# A nanobody against a lysine-centred site on FliG

A lysine stood out on the target, the flagellar motor switch protein FliG, because all three CDR loops of the starting nanobody touched it.

Target sequence: MAEIFNNFDRQTESRFVAALEERNRESAERIRALMFVFEDLNKLDPGGVQTLLRAVEKDQLALALKGSSDALRDMFMSNMSERAAKIMRDDMDSMGPVRLKDVDTAQMAMVQVAKDLAAKGEIMLAGQGGDDELIY

Starting nanobody: EVQLVESGGGLVQPGGSLRLSCAASDYTFSRYDMGWYRQAPGKGREFVAAISSSGNTDYADSVKGRFTISRDNSKNTVYLQMNSLRAEDTAVYYCAASKWLLEPPDYWGQGTQVTVSS

Modelled complex:
């Protein structure tokens, strides 16, 4: 469901979700929660990334990043000091092989932390606080 | 909340050694990365050494080979062994804690004075 929904253009996504809200709010909320996946964290500004990094549990971040794209990993590391990034890479290497299930769980938990922060107004997520891209 | 208390500072001659300790009050100490920073009079606070919760370390270039950071999670304590001390090592040394060594650190100790002088 989330993969199909994420392939729609943004105008189509907004209309689809709005139609669901009119008929079944609970279903629309579940779909909206799935619209934002781990790789979408690349849309955070540097302040948002740093706020998220301070809120995420240490073990979850390392696991989540082991399964991420190179681009997303680099974004998080560029928002750390060179020293912190080195330590994170060393800690990830020290973990050895990890289960894909554990990576997926950590990534979903990290997305939930980001959504909770956005709901409090502490960070801004694409499509949750963007001014004019969505809507109707 | 993590509280950090440094000890072990003092006066030492050049070439001498000191061991600093930092006791943490948080029962989840093993979940934090720990660091030592120092501040000489009239200067900003600067990084000295760090150790991750997994035991991986990093050092400022000025102290590599002379200082060793270590941790004992069973005692909620981090140590800084300082050897071959020099006058430029004179500073207040601060213990710090954060989840990923993010700057600024989440928690600071009160500091302990290290003076290297004849």
């Amino acid at each position: 469901m989330a993969e199909i929904f994420n392939n729609f253009d943004r105008q189509t996504e907004s209309r689809f979700v709005a139609a669901l809200e009119e008929r079944n709010r609970e279903s629309a909320e579940r779909i909206r929660a799935l619209m934002f996946v781990f790789e979408d964290l690349n849309k955070l500004d540097p302040g948002g990334v740093q706020t998220l990094l301070r809120a995420v549990e240490k073990d979850q971040l390392a696991l989540a990043l082991k399964g991420s794209s190179d681009a997303l990993r680099d974004m998080f590391m560029s928002n750390m000091s060179e020293r912190a990034a080195k330590i994170m890479r060393d800690d990830m290497d020290s973990m050895g092989p990890v289960r894909l299930k554990d990576v997926d769980t950590a990534q979903m938990a990290m997305v939930q932390v980001a959504k909770d922060l956005a709901a409090k107004g502490e960070i801004m997520l694409a499509g949750q606080g963007g001014d004019d891209e969505l809507i109707y | 909340e993590v509280q950090l208390v440094e000890s072990g500072g003092g006066l030492v001659q050049p070439g001498g050694s000191l061991r600093l300790s930092c006791a943490a009050s948080d029962y989840t100490f093993s979940r934090y990365d720990m660091g030592w920073y120092r501040q000489a009079p009239g200067k900003g606070r600067e990084f000295v050494a760090a150790i991750s919760s997994s035991g991986n370390t990093d050092y400022a270039d000025s102290v590599k080979g002379r200082f060793t950071i270590s941790r004992d999670n069973s005692k909620n304590t981090v140590y800084l062994q300082m050897n071959s001390l020099r006058a430029e090592d004179t500073a207040v040394y601060y213990c710090a804690a954060s989840k990923w060594l993010l700057e600024p650190p989440d928690y600071w100790g009160q500091g302990t004075q290290v003076t290297v002088s004849s």

Numbering is sequential along each chain, not an antibody scheme, and residues belong to the nanobody unless assigned to FliG. The lysine, FliG Lys58, formed a salt bridge with Asp33 in CDR1 and lay against Ser53 in CDR2 and Trp100 in CDR3. All structures and binding effects were computed, not measured, and may be mistaken. Each candidate was built from and compared with the template, the best design up to that point.

## Ser54His/Leu101Ser

Ser54 in CDR2 only grazed FliG Asp91, while Leu101 in CDR3 rested on FliG Ala84 and Ile87. The pair was predicted to be beneficial, and this candidate became the template.

His54 hydrogen-bonded to FliG Asp59 and lay against FliG Asp91. Its longer reach between these acids may have outweighed the losses: Ser101 touched only FliG Ala84, and Pro104 and Asp106 let go of FliG Arg54.

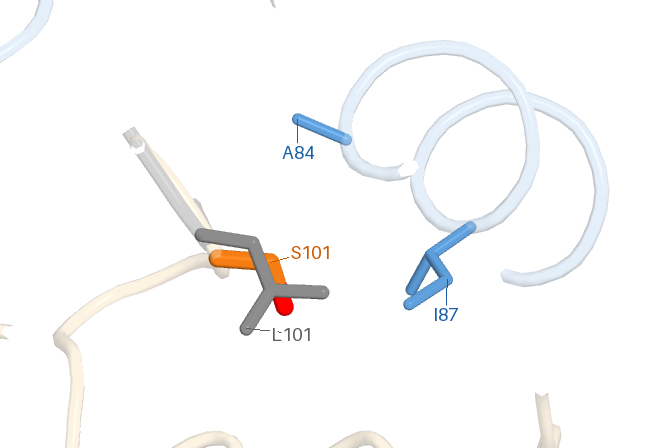
Leu101Ser beside FliG Ala84 and Ile87, with the old side chain gray, the new one orange and target residues blue. Dashes in these pictures mark polar contacts in a single prediction; a bond that most other predictions lack is treated as absent in the text.

## Asp33Arg/Ser52Ala/Leu102Gln

Asp33 paired with FliG Lys58, though close to the like-charged FliG Asp91, to which Ser52 hydrogen-bonded. Leu102 leaned on FliG Arg54. The candidate scored far below the template.

No reliable complex emerged. Arginine facing a lysine, together with the loss of the serine hydroxyl, plausibly disrupted this polar cluster.

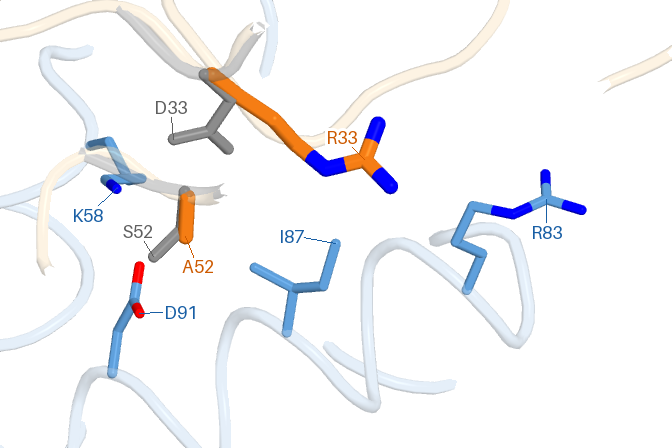
Asp33Arg/Ser52Ala overlaid on the template's pose, with FliG Lys58, Arg83, Ile87 and Asp91.

## Asn56Asp/Ser101Gly/Glu103Gln

Asn56 in CDR2 hydrogen-bonded to FliG at Asp91, Ser94 and the Asp90 backbone. Ser101 touched FliG Ala84, and Glu103 in CDR3 formed a salt bridge with FliG Arg83. These replacements were predicted to be strongly deleterious.

The nanobody could not be placed with confidence. Aspartate would exchange a hydrogen-bond donor for a negative charge beside two acids, and glutamine would give up the salt bridge.

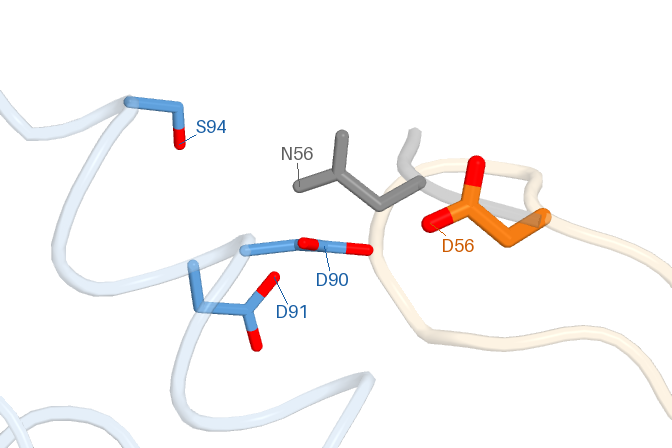
Asn56Asp with FliG Asp90, Asp91 and Ser94.

## Ser53Thr/Asp58Thr/Ser101Ile

Ser53 hydrogen-bonded to FliG Lys58, and Ser101 touched FliG Ala84. Asp58 in CDR2 paired with FliG Arg83 and lay along FliG Lys86 and Ile87. The modelled interaction got stronger, and all three replacements were carried forward.

Thr53 kept the hydrogen bond, Thr58 contacted FliG Arg83 and Ile87 without the salt bridge, and Ile101 covered FliG Ala84 and Ile87. Restoring nonpolar cover on this helix probably helped, although no replacement was tested alone.

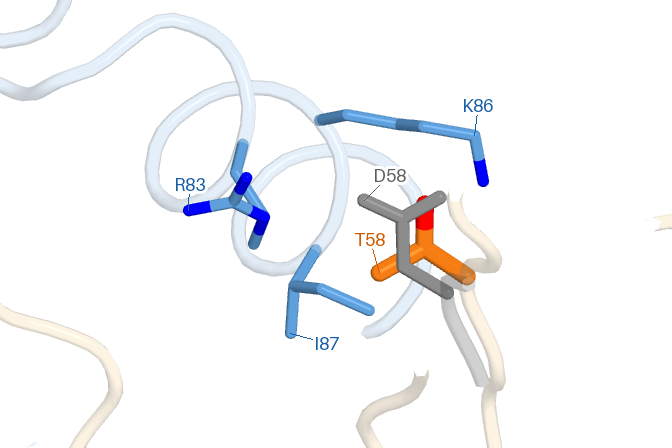
Asp58Thr with FliG Arg83, Lys86 and Ile87.

## Arg31His/Asp33Ile/Thr53Ala

Arg31 in CDR1 had no lasting partner in the template, whereas Asp33 and Thr53 both held FliG Lys58. The modelled interaction became much weaker.

No dependable pose was found, perhaps because neither isoleucine nor alanine could offer the lysine a polar side chain.

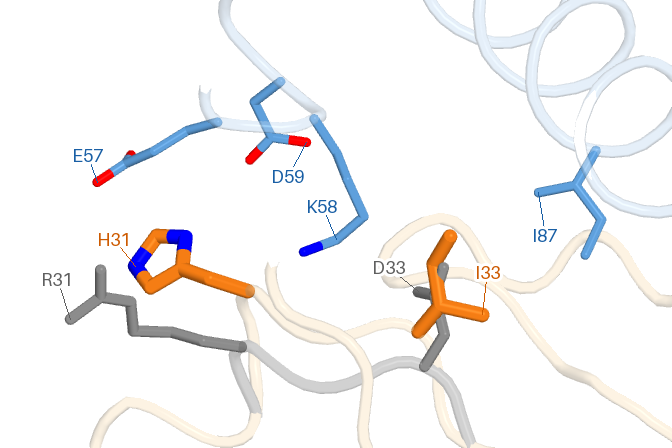
Arg31His/Asp33Ile with FliG Glu57, Lys58, Asp59 and Ile87.

## His54Gln/Asn56Tyr/Glu103Asn

His54 bonded to FliG Asp59, Asn56 to FliG Asp90, Asp91 and Ser94, and Glu103 to FliG Arg83. This candidate scored far below the template.

Its placement was uncertain. A tyrosine ring probably could not reproduce the compact amide's hydrogen bonds, though the other replacements also put polar contacts at risk.

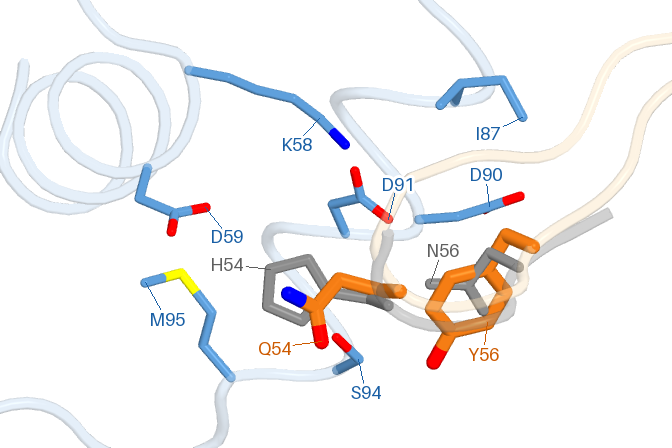
His54Gln/Asn56Tyr among FliG residues including Asp59, Asp90, Asp91 and Ser94.

## Ser52Gln/Glu103Ser

Ser52 hydrogen-bonded to FliG Asp91, and Glu103 balanced the charge of FliG Arg83. Replacing both was predicted to be highly deleterious.

Without a trustworthy pose, the cause could only be inferred: glutamine may have been too long for the serine's niche, while Ser103 could not form a salt bridge.

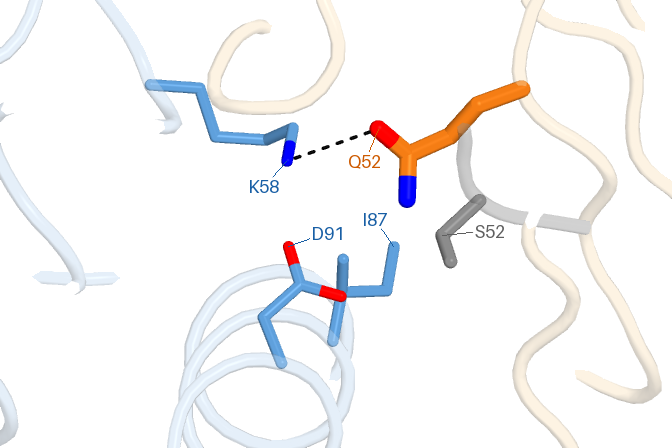
Ser52Gln with FliG Lys58, Ile87 and Asp91.

## Thr53Tyr/Asn56Thr

Thr53 bonded to FliG Lys58, and Asn56 tied CDR2 to FliG Asp90, Asp91 and Ser94. The modelled interaction weakened sharply.

No convincing arrangement appeared. Tyrosine may have crowded the lysine, and threonine probably lacked the reach of asparagine.

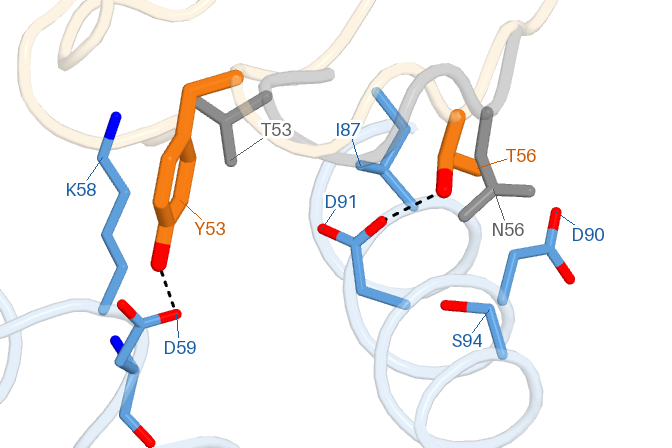
Thr53Tyr/Asn56Thr among FliG residues including Lys58, Asp90, Asp91 and Ser94.

## Arg31Thr/Ser52Arg/Ile101Leu

Arg31 lacked a steady contact, Ser52 bonded to FliG Asp91, and Ile101 covered FliG Ala84 and Ile87. The combination scored far below the template.

The complex was left unresolved. Leucine was a conservative change, so the likelier cause was Arg52, which would bring bulk and positive charge near FliG Lys58.

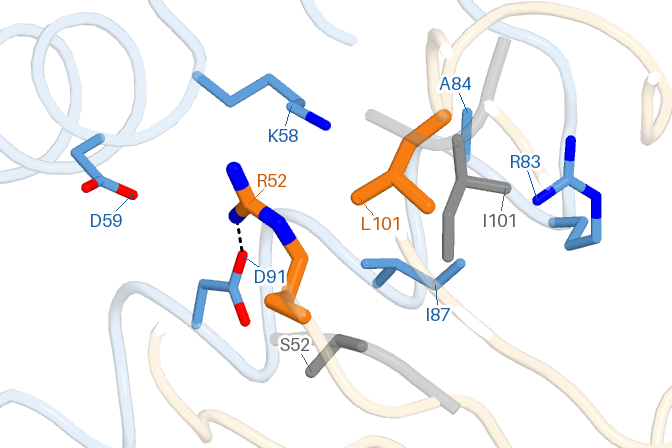
Ser52Arg/Ile101Leu among FliG residues including Lys58, Ala84, Ile87 and Asp91.

## Thr53Ser/Asp106Ser

Thr53 hydrogen-bonded to FliG Lys58, while Asp106 in CDR3 had no persistent partner. The replacements were predicted to be deleterious, and the template stayed.

Ser53 kept the bond and Ser106 remained unengaged, but Leu102 slipped off FliG Arg54. Threonine's methyl group may have steadied CDR2, although the contacts did not clearly explain the result.

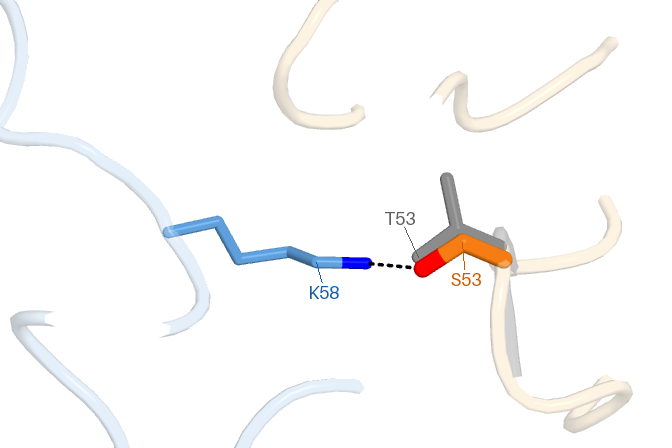
Thr53Ser with FliG Lys58.

## Thr57Glu/Ile101Val/Leu102Tyr

Thr57 in CDR2 made a backbone hydrogen bond to FliG Lys86. Ile101 rested on FliG Ala84 and Ile87, and Leu102 on FliG Arg54. The modelled interaction got weaker.

Tyr102 lay on FliG Leu53 and Arg54 and bonded to the backbone of FliG Gln50 and Arg54. However, Glu57 and Thr58 lost their contacts, and Val101 shifted to FliG Met80. The tyrosine's gains apparently did not repay the looser hold on the helix bearing FliG Ile87.

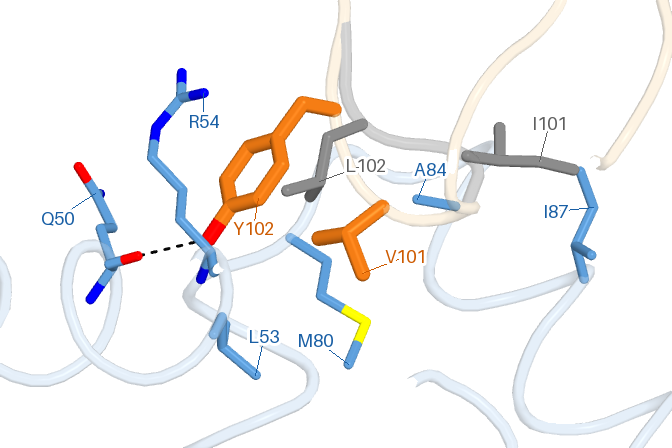
Ile101Val/Leu102Tyr with FliG Gln50, Leu53, Arg54, Met80, Ala84 and Ile87.

## Asp33Thr/Trp100Leu

Asp33 paired with FliG Lys58. Trp100 nestled among FliG Leu53, Lys58, Leu61, Met80 and Met88 and bonded to the backbone of FliG Leu53. The predicted effect was severely deleterious.

Thr33 only brushed FliG Lys58 and Ile87, and Leu100 touched just FliG Leu53 and Arg54. Ile101 moved from FliG Ile87 to FliG Lys58 and Met80, and His54 lost its bond to FliG Asp59. Removing both the charge pair and the large ring seemed to have shifted the interface.

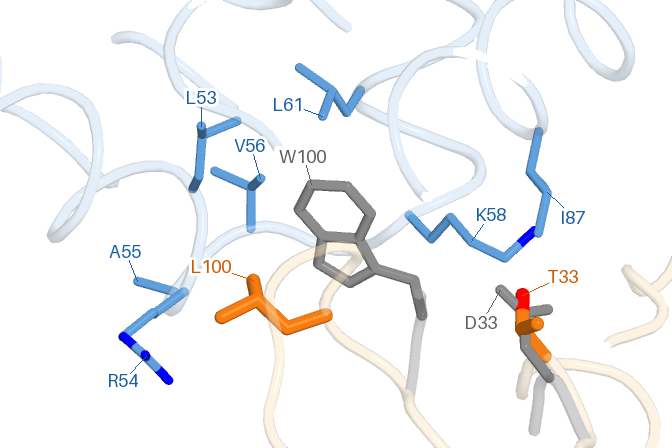
Asp33Thr/Trp100Leu among FliG residues including Leu53, Arg54, Lys58, Leu61 and Ile87.

## Ser52Lys/Thr57Gln/Glu103Phe

Ser52 bonded to FliG Asp91, the Thr57 backbone to FliG Lys86, and Glu103 to FliG Arg83. The candidate scored far below the template.

No pose was credible enough to show new contacts. Lysine may have been too long for position 52 despite the nearby acid, and phenylalanine removed the charge facing the arginine.

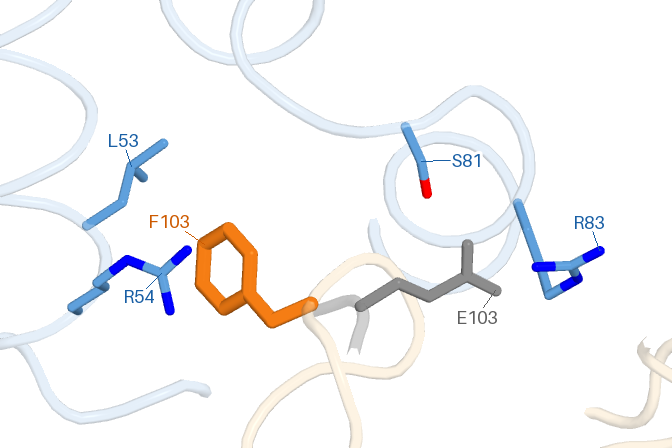
Glu103Phe overlaid on the template's pose, with FliG Leu53, Arg54, Ser81 and Arg83.

## Thr58Asp/Ile101Leu/Asp106Ser

Thr58 touched FliG Arg83 and Ile87, Ile101 touched FliG Ala84 and Ile87, and Asp106 had no stable contact. This candidate scored above the template and replaced it.

Asp58 lay along FliG Arg83, Lys86 and Ile87. Leu101 reached FliG Lys58, Ala84, Ile87 and Met88 and made a backbone hydrogen bond to FliG Arg83. Glu103 gained a bond to FliG Ser81, while Trp100 left FliG Met88 and Leu102 left FliG Arg54. Leucine's shape may have suited the patch better than isoleucine's, but its contribution was not isolated.

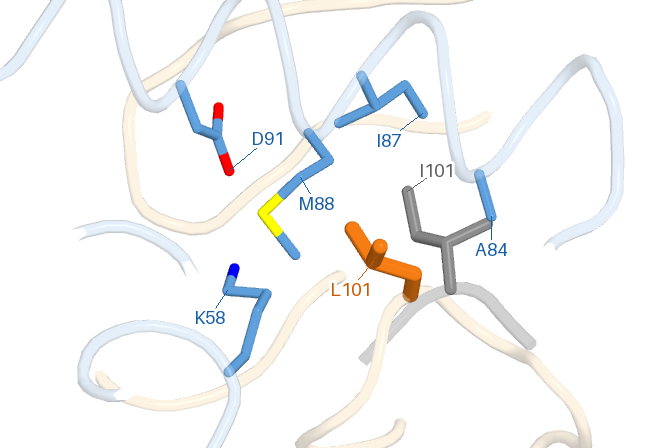
Ile101Leu with FliG Lys58, Ala84, Ile87, Met88 and Asp91.

## Ser52Ile/Asn56Gly/Leu102Ser

Ser52 and Asn56 both bonded to FliG Asp91, with Asn56 also holding FliG Asp90 and Ser94. Leu102 merely skimmed FliG Arg83. The modelled interaction became far weaker.

The nanobody found no reliable position, probably because isoleucine and glycine removed the side-chain hydrogen bonds converging on FliG Asp91.

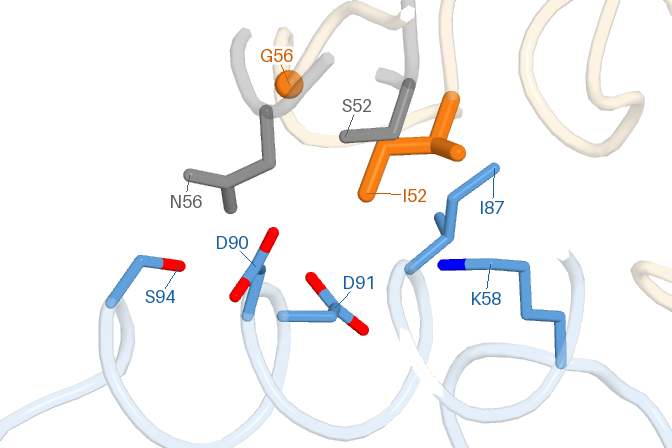
Ser52Ile/Asn56Gly with FliG Lys58, Ile87, Asp90, Asp91 and Ser94.

## What the predictions favored

The best design was the Thr58Asp/Ile101Leu/Asp106Ser candidate: EVQLVESGGGLVQPGGSLRLSCAASDYTFSRYDMGWYRQAPGKGREFVAAISTHGNTDYADSVKGRFTISRDNSKNTVYLQMNSLRAEDTAVYYCAASKWLLEPPSYWGQGTQVTVSS

It scored far above the start, with a moderately confident predicted interface. Positions 58 and 101 had returned to their original residues, leaving Ser53Thr/Ser54His/Asp106Ser as the net change.

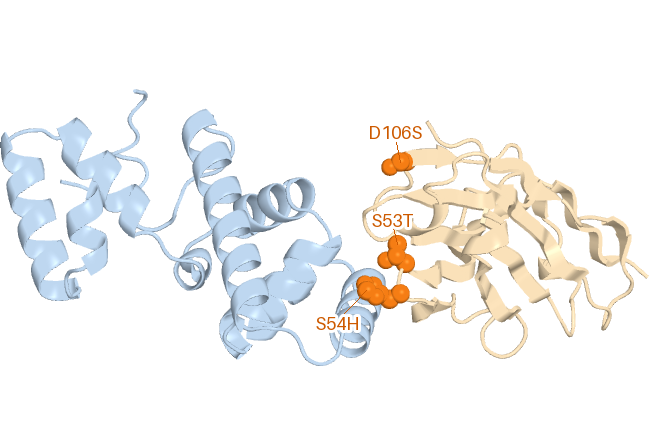
The final complex, with FliG pale blue, the nanobody pale orange and side chains differing from the start as orange spheres.

Because replacements always came in groups, preferences at single positions remained inferences. The predictions favored a closely fitted polar cluster: an acid at 33 and threonine at 53 for FliG Lys58, histidine at 54 for FliG Asp59, and a small hydroxyl at 52 with asparagine at 56 for FliG Asp91.

Beside it, they favored tryptophan at 100 against FliG Leu53, Lys58 and Met80, and leucine at 101 over FliG Ala84, Ile87 and Met88. Framework Phe47, Asp58 and Glu103 surrounded FliG Arg83, and the Thr57 backbone held FliG Lys86. Glu103 was only ever replaced alongside position 52 or 56, so its own importance stayed uncertain.

The predictions argued against shrinking Trp100, gaining peripheral contacts at the expense of the helix bearing FliG Ile87, and above all disturbing the polar cluster. Every candidate that replaced Asp33, Ser52 or Asn56 scored far below its template.